# Mutations in a minibinder against a small secreted protein from Omphalotaceae

Target sequence: MLFSPISNLLLSAVPAFALSLNSANTISILSNTSPSRNTLLANAIVGKNNASSVECWAVEPGFQISPTTGNDILQLGNLSGASYSQWPNTGSPIDLGFHNAPAVQWVLMIVGGANITFPDLTTHNLTVSPGELFIAADVAGTSAVGHRTVGDSGSIVLQMPFQEGTVVNHIVVNEGTCH

Starting binder sequence: DWRRLKSRLIQLLARLRRDPDDDDVEREIEELMDELEDDDDDADAADGDGDVTDLAAIFAWAQRNGGNPEFLLGFFI

Structure prediction before any mutation:
């Protein structure tokens, strides 16, 4: 066996674990949803009372089942000017300081991560991991200083701004992050 | 001051993203970035403010990408 020791360990554990993870992902979609089974829960950075904070949003409308494939589909909305960004890979965290969201936007962390903090130290922080899809909505005028982002060197981020004037329909599930 | 100029830059970049052919916005961005570089050289920047460090990295990144200011929005999540 000329494969690396890591490949052998992954192969010997992966068949059972991968099947369990695939089943858990399916179960998670069906069993972990709120009583509205077709709901996306997303962390949302919001500006309220001239201050930024995190809420958990149930985004509306929720998932639709494709009549062709049976998969769950959520339309992200009317988006304009999406961008794919590769941050410099200097080996050191990138402190972007406090800023407002440049637009109401979906953000997908593809690679790397970030810690998002707020001036009020009693407010929940948001740790962004690879694969997280969240909303930044604390645009200028809604929050005096916005939120602070400290990102991992070499992160890859997709930003998907809504068209100007879009209202993102949602229910606030709780203050602070989603589970 | 530094925070005001940063906020103005983000707003202008968002406008340019919506209308990339707006030459007046492009020129205003270039003027603002020149102001940010000059303010970064001030004695107050010598106090080691973290905001100064992140803007210096942003300027260096923009210059390496041929001065395309729209790319700076990739940092502001």
């Amino acid at each position: 066996m000329l494969f690396s020791p890591i490949s052998n360990l992954l192969l010997s554990a992966v068949p059972a674990f991968a099947l369990s993870l695939n089943s858990a992902n399916t179960i998670s979609i069906l069993s972990n949803t709120s009583p509205s089974r077709n709901t996306l829960l997303a962390n949302a950075i919001v500006g309220k009372n001239n201050a930024s904070s995190v809420e958990c949003w149930a985004v509306e409308p929720g998932f639709q089942i494709s009549p062709t494939t049976g998969n769950d589909i959520l339309q992200l909305g009317n988006l304009s000017g999406a961008s794919y960004s590769q941050w410099p890979n200097t080996g050191s965290p990138i402190d972007l300081g406090f800023h407002n969201a440049p637009a109401v936007q979906w953000v997908l962390m593809i690679v790397g991560g970030a810690n998002i903090t707020f001036p009020d130290l009693t407010t929940h922080n948001l740790t962004v991991s690879p694969g997280e899809l969240f909303i930044a909505a604390d645009v200028a005028g809604t929050s005096a200083v916005g939120h602070r982002t400290v990102g991992d060197s070499g992160s890859i981020v997709l930003q998907m701004p809504f068209q100007e004037g879009t209202v993102v329909n949602h229910i606030v599930v709780n203050e602070g992050t989603c589970h | 001051d530094w925070r005001r100029l940063k906020s103005r830059l983000i707003q202008l970049l968002a406008r340019l993203r919506r209308d990339p052919d707006d030459d007046d916005v492009e020129r205003e961005i270039e003027e603002l970035m020149d102001e940010l570089e000059d303010d970064d050289d001030d004695a107050d920047a010598a106090d080691g403010d973290g905001d100064v460090t992140d803007l210096a990295a942003i300027f260096a990144w923009a210059q390496r990408n041929g001065g395309n200011p729209e790319f700076l929005l990739g940092f502001f999540i």

The site on this fungal protein combines strand residues, including W87, V107, T149, V157 and Q159, with loops containing P88, D95 to P102, and E164. The 77-residue minibinder meets it with helices 1, 4 and 5 and its C-terminal tail. Every residue mentioned with a number above 77 belongs to the target, and the rest belong to the binder. All structures and binding outcomes here are computed predictions, not measurements.

## 1. F75N

As far as binding the target goes, F75N is predicted to be detrimental. F75, in helix 5, rests against target W87, P88 and L96. The mutant has no reliable pose, probably because a small polar amide cannot replace a phenyl ring on this hydrophobic patch.

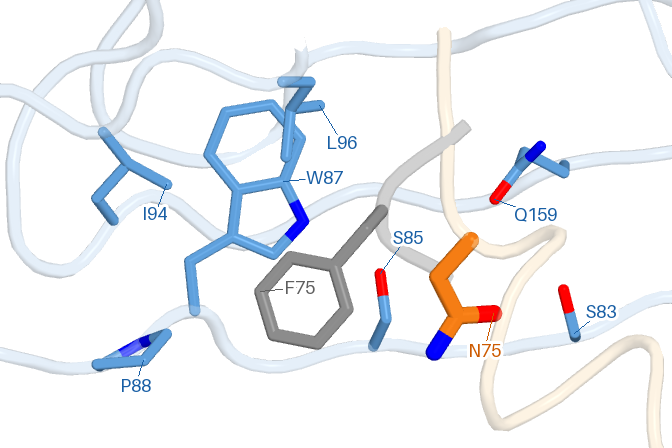
F75N near target W87, P88 and L96, with the old side chain gray, the new one orange and target residues blue. Each close-up shows one of several predicted models, with close polar atoms joined by dashes; the text counts only contacts that most of the models share.

## 2. I77N

I77N is expected to weaken the complex. The terminal I77 nestles among target W87, V107, T149, V157 and Q159, while its backbone hydrogen-bonds to H99, H147 and T149. Asparagine is similar in size but polar, which likely suits this largely nonpolar pocket poorly. The mutant cannot be placed with confidence.

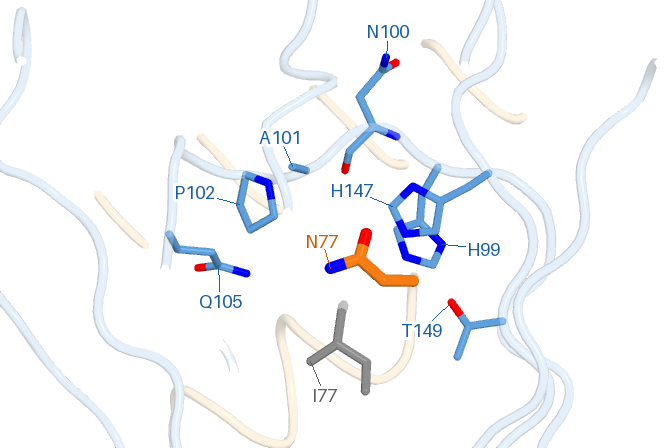
I77N overlaid on the earlier pose, near target H99, H147 and T149.

## 3. I77R

I77R makes the binder a worse partner in the prediction, again with no dependable pose. Arginine is long and charged, and burying it beside target W87 and V107 would probably be costly. Like the previous result, this suggests that the pocket prefers a hydrocarbon side chain.

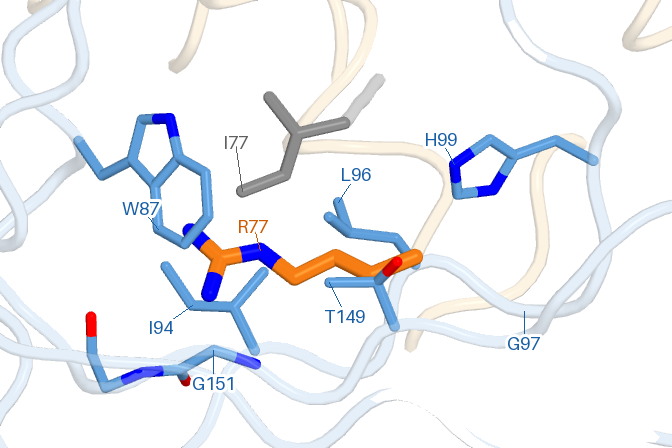
I77R overlaid on the earlier pose, near target W87, H99 and T149.

## 4. R3N, R17H, I77L

Versus the best design so far, the R3N/R17H/I77L mutant is predicted to bind worse, and its placement is uncertain. In helix 1, R3 has no stable target contact, while R17 lies against target P161. Leucine keeps position 77 hydrophobic but moves its branch point. The pocket may be sensitive to shape, although the three effects cannot be separated.

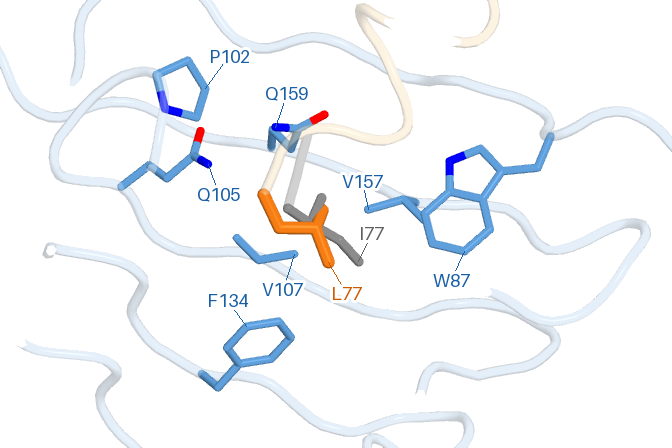
I77L near target W87, V107, V157 and Q159.

## 5. R3D, K6R, R17D

The R3D/K6R/R17D mutant is probably a weaker binder, with no convincing computed pose. K6 hydrogen-bonds to the backbone of target L96 and F98, and arginine's broader tip may fit there differently. The aspartates reverse two charges on helix 1 and shorten the side chain that reaches target P161. Any of these changes could contribute.

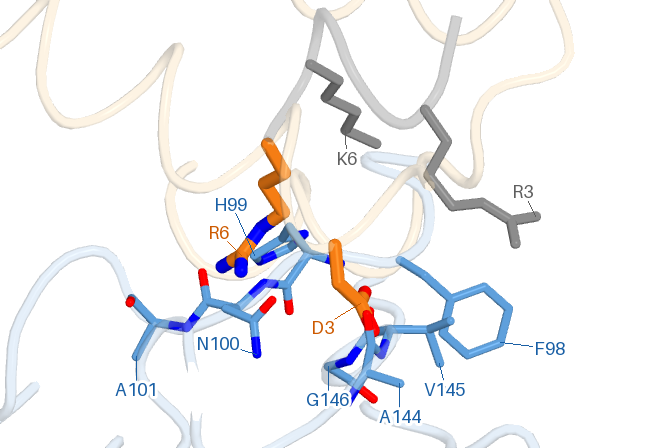
K6R and R3D overlaid on the earlier pose, near target F98, H99 and V145.

## 6. K6S, W61I, F76Y

For target binding, K6S, W61I and F76Y together are predicted to be detrimental, leaving the pose unresolved. Serine is probably too short for K6's hydrogen bonds, and isoleucine replaces the helix 4 ring that touches target P88. Tyrosine adds a hydroxyl to the tail ring that meets target H99 and P102. No single cause is isolated.

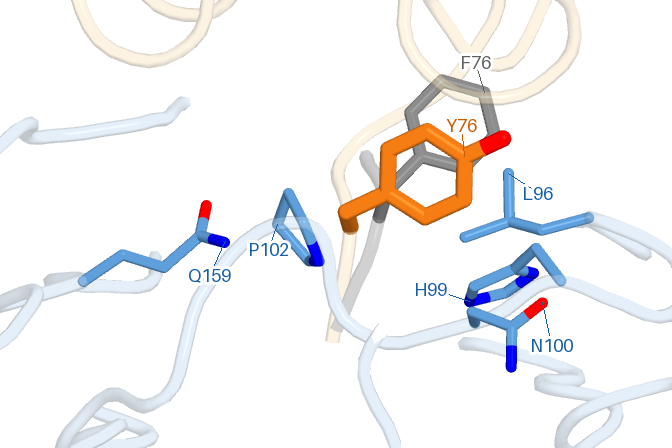
F76Y near target L96, H99 and P102.

## 7. F76N

F76N is expected to weaken the complex, and it yields no trustworthy pose. Asparagine could in principle keep F76's backbone hydrogen bond to target Q159. The likelier loss is the broad aromatic surface laid against target H99 and P102.

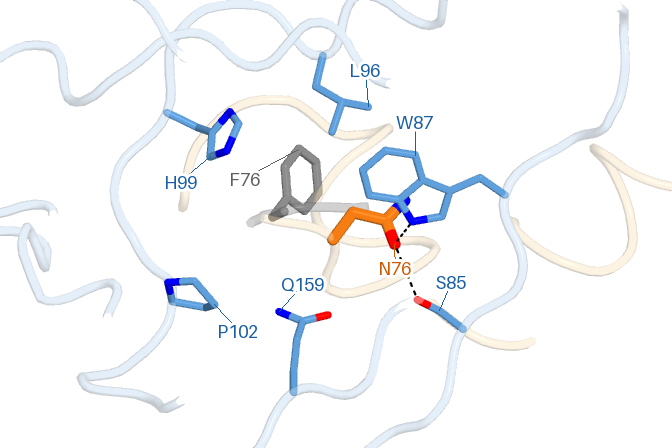
F76N near target H99, P102 and Q159.

## 8. W2Y

W2Y makes the binder engage the target better in the prediction and is carried forward. Neither ring makes lasting target contact from this helix 1 position, so direct contacts do not explain the gain. Elsewhere, R17 gains a hydrogen bond to target Q105, F76 reaches target L96, and D54 no longer lies close to the like charge of target D95. F76 loses its backbone bond to Q159.

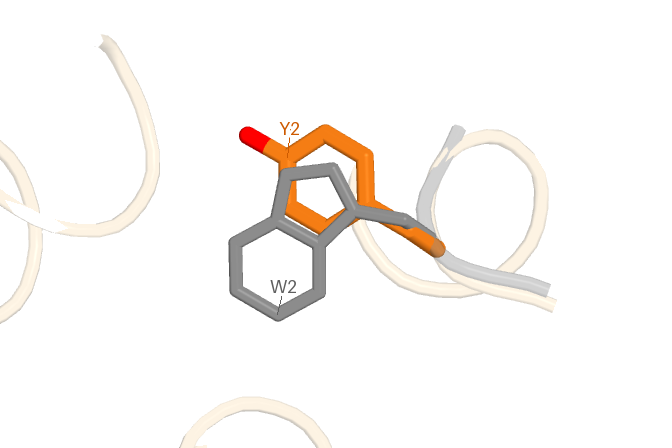
W2Y, with no target residue near enough to draw.

## 9. K6R, R18T, I77F

Versus the best design so far, now carrying Y2, the K6R/R18T/I77F mutant is predicted to bind far worse and has no reliable pose. Threonine cannot form R18's salt bridge with target E164, phenylalanine may overfill the I77 pocket, and arginine could disturb K6's bonds to the target backbone. Their separate contributions are unknown.

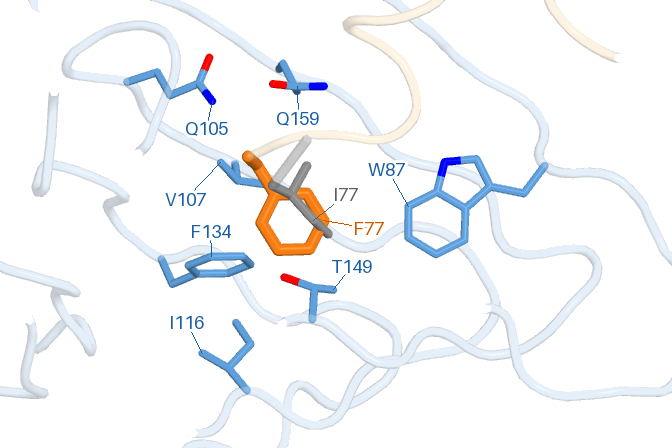
I77F near target W87, V107, T149 and Q159.

## 10. W61M

The W61M mutant is probably the stronger binder, according to the prediction, and becomes the best design so far. Methionine keeps tryptophan's contact with target P88 and adds one with I94, perhaps because a flexible nonpolar chain follows this loop better than a rigid ring. R18 now rests against target E164 without forming a salt bridge.

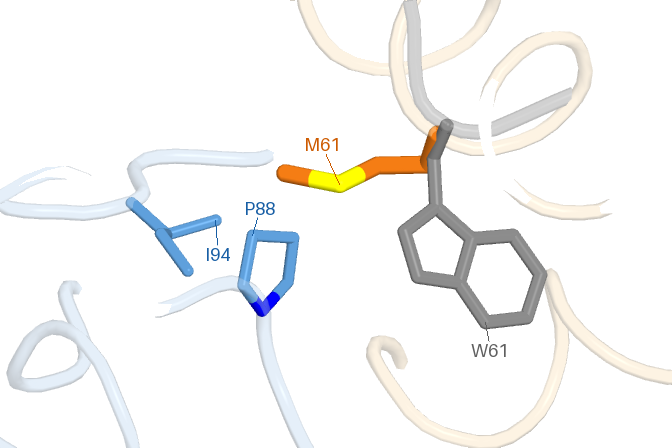
W61M beside target P88 and I94.

## 11. D39V, A57L, F59I

As far as binding goes, D39V, A57L and F59I together are predicted to be highly beneficial, and all three are retained. A57 only grazes target D95 and L96, and none of the new residues holds a persistent target contact. These changes, one in a loop and two in helix 4, may act through the binder's own conformation, but none can be credited individually.

Elsewhere, G48 gains a backbone-to-backbone hydrogen bond with target F98, R3 meets target V145, and the R18 salt bridge returns. R17 loses its contacts with target G81 and Q105, and R18 its bond to the backbone of target F162.

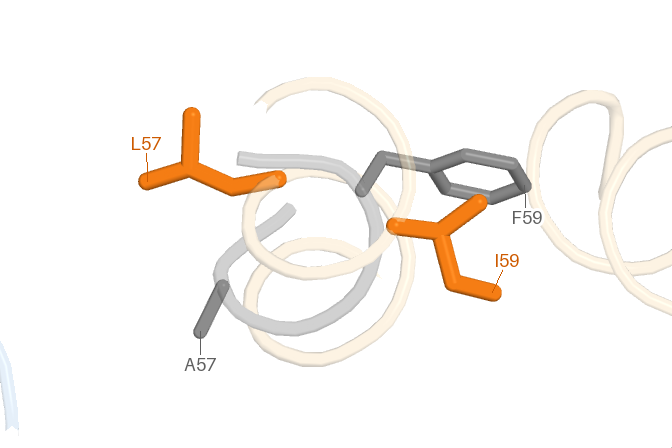
A57L and F59I, with the old binder overlaid on the new pose and no target residue near enough to draw.

## 12. D54N

D54N is expected to weaken the complex greatly. D54, in helix 4, hydrogen-bonds to the backbone of target D95, whereas N54 has no stable contact. The backbone pairings of G48 with target F98 and D51 with D95 also disappear, as does R3's contact with V145. F75 gains contacts with target I94 and L96, and R18 a bond to F162. The carboxylate, a stronger acceptor than an amide, may hold the adjoining binder loop in place.

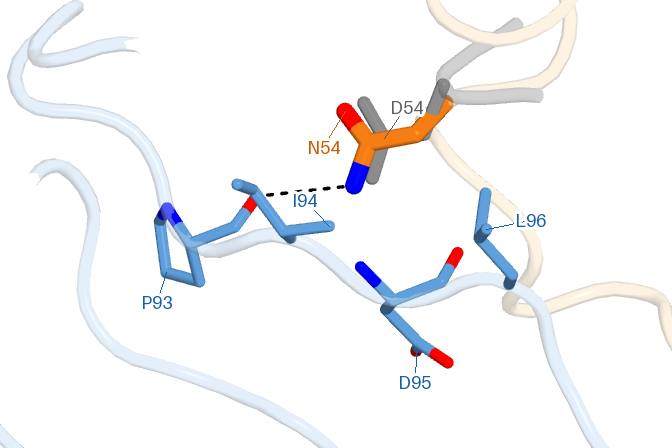
D54N near target I94, D95 and L96.

## 13. G74A

G74A makes the binder a worse partner in the prediction, although this helix 5 position keeps its backbone hydrogen bond to target W87. D49 gains contacts with target G97 and F98, and L55 with L96, but the G48–F98 pairing is lost. The added methyl may shift the binder's seating, though the local contacts do not explain the result.

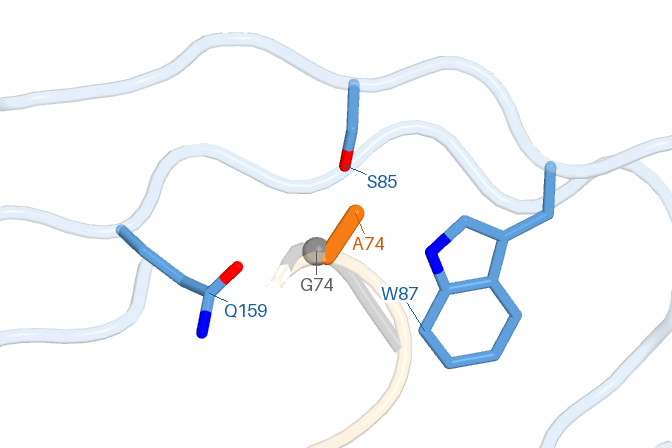
G74A near target S85, W87 and Q159.

## 14. G50Q, D51Y, D54K

Versus the best design so far, the G50Q/D51Y/D54K mutant is predicted to bind far worse, with no settled pose. G50 skims target D95, G97 and R148, while D51 and D54 both bond to the D95 backbone. Larger side chains may distort this binder loop, and lysine cannot act as a hydrogen-bond acceptor. Losing D54 could suffice, given mutant 12, but it is not isolated here.

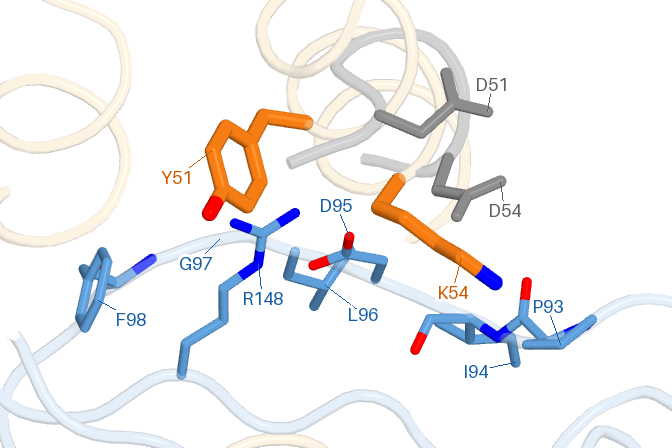
D54K and D51Y overlaid on the earlier pose, near target D95, G97 and R148.

## 15. G48N, D49P, F76W

The G48N/D49P/F76W mutant is probably a much weaker binder, and its computed placement is unreliable. Replacing G48 and putting proline at D49, which brushes target L96 and G97, would restrict the loop that pairs with target F98. Tryptophan may also crowd F76's space beside target L96 and H99. Either effect could contribute.

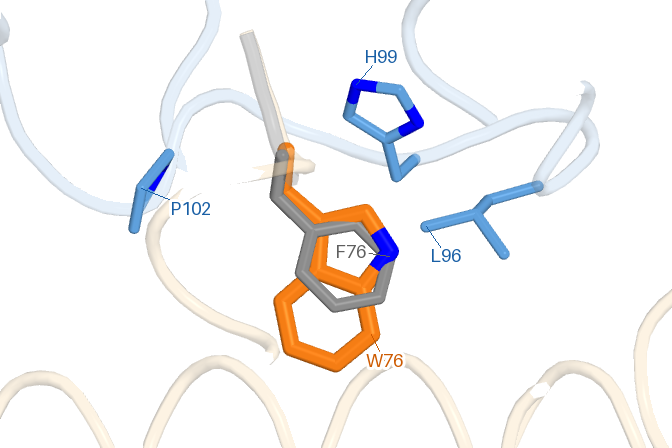
F76W near target L96, H99 and P102.

## 16. A14R

For target binding, A14R is predicted to be strongly detrimental. A14, in helix 1, sits against target P102. Arginine keeps that contact and adds a hydrogen bond to the P102 backbone and a salt bridge with E164. G48 bonds to target R148 and D49 engages G97 and F98, but the G48–F98 pairing is lost, along with Q11's contact with target A140 and R18's packing against E164. The bulky side chain plausibly displaces the binder, outweighing its new bonds.

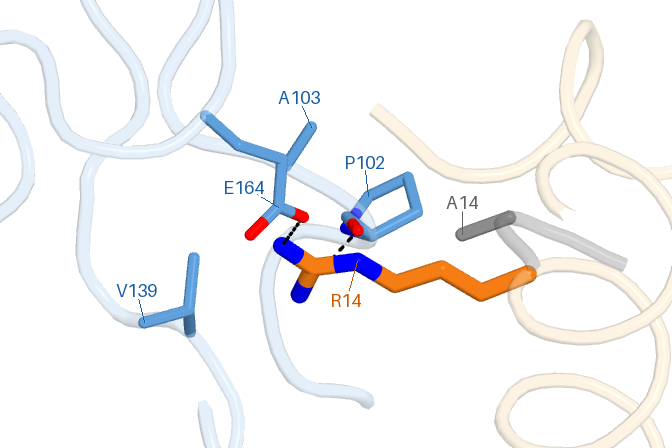
A14R near target P102, A103 and E164.

## What the target favors

The best design overall is mutant 11, which carries W2Y, D39V, A57L, F59I and W61M. It has a confidently modelled interface and is predicted to bind far better than the starting design.

Final binder sequence: DYRRLKSRLIQLLARLRRDPDDDDVEREIEELMDELEDVDDDADAADGDGDVTDLALIIAMAQRNGGNPEFLLGFFI

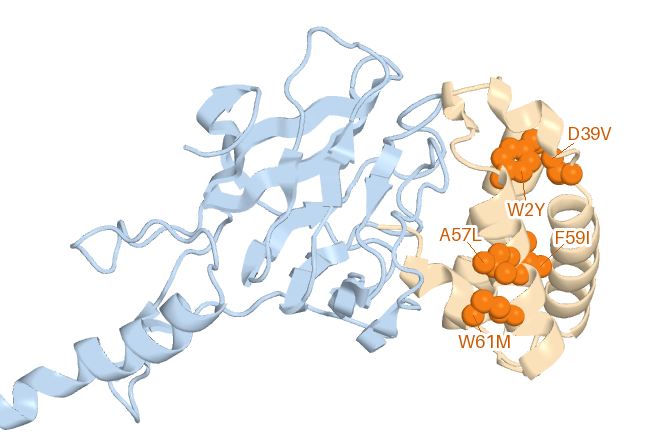
The final complex, with the target pale blue, the binder pale orange and side chains differing from the start as orange spheres.

The predictions favor a hydrophobic C-terminal anchor: F75 against target W87 and P88, F76 against L96 and H99, and I77 in the pocket lined by W87, V107 and V157. Flexible, nonpolar methionine suits position 61 beside target P88, and small residues suit positions 14 and 74.

Along the target's D95–F98 loop, the predictions favor aspartate at 54 and the backbone pairings made by G48 and D51. K6 and R18 supply further polar contacts, though neither is tested alone. Changes to avoid are polar replacements at 75 to 77, loss of the D54 carboxylate, and added bulk at 14 or 74, even when it brings new contacts.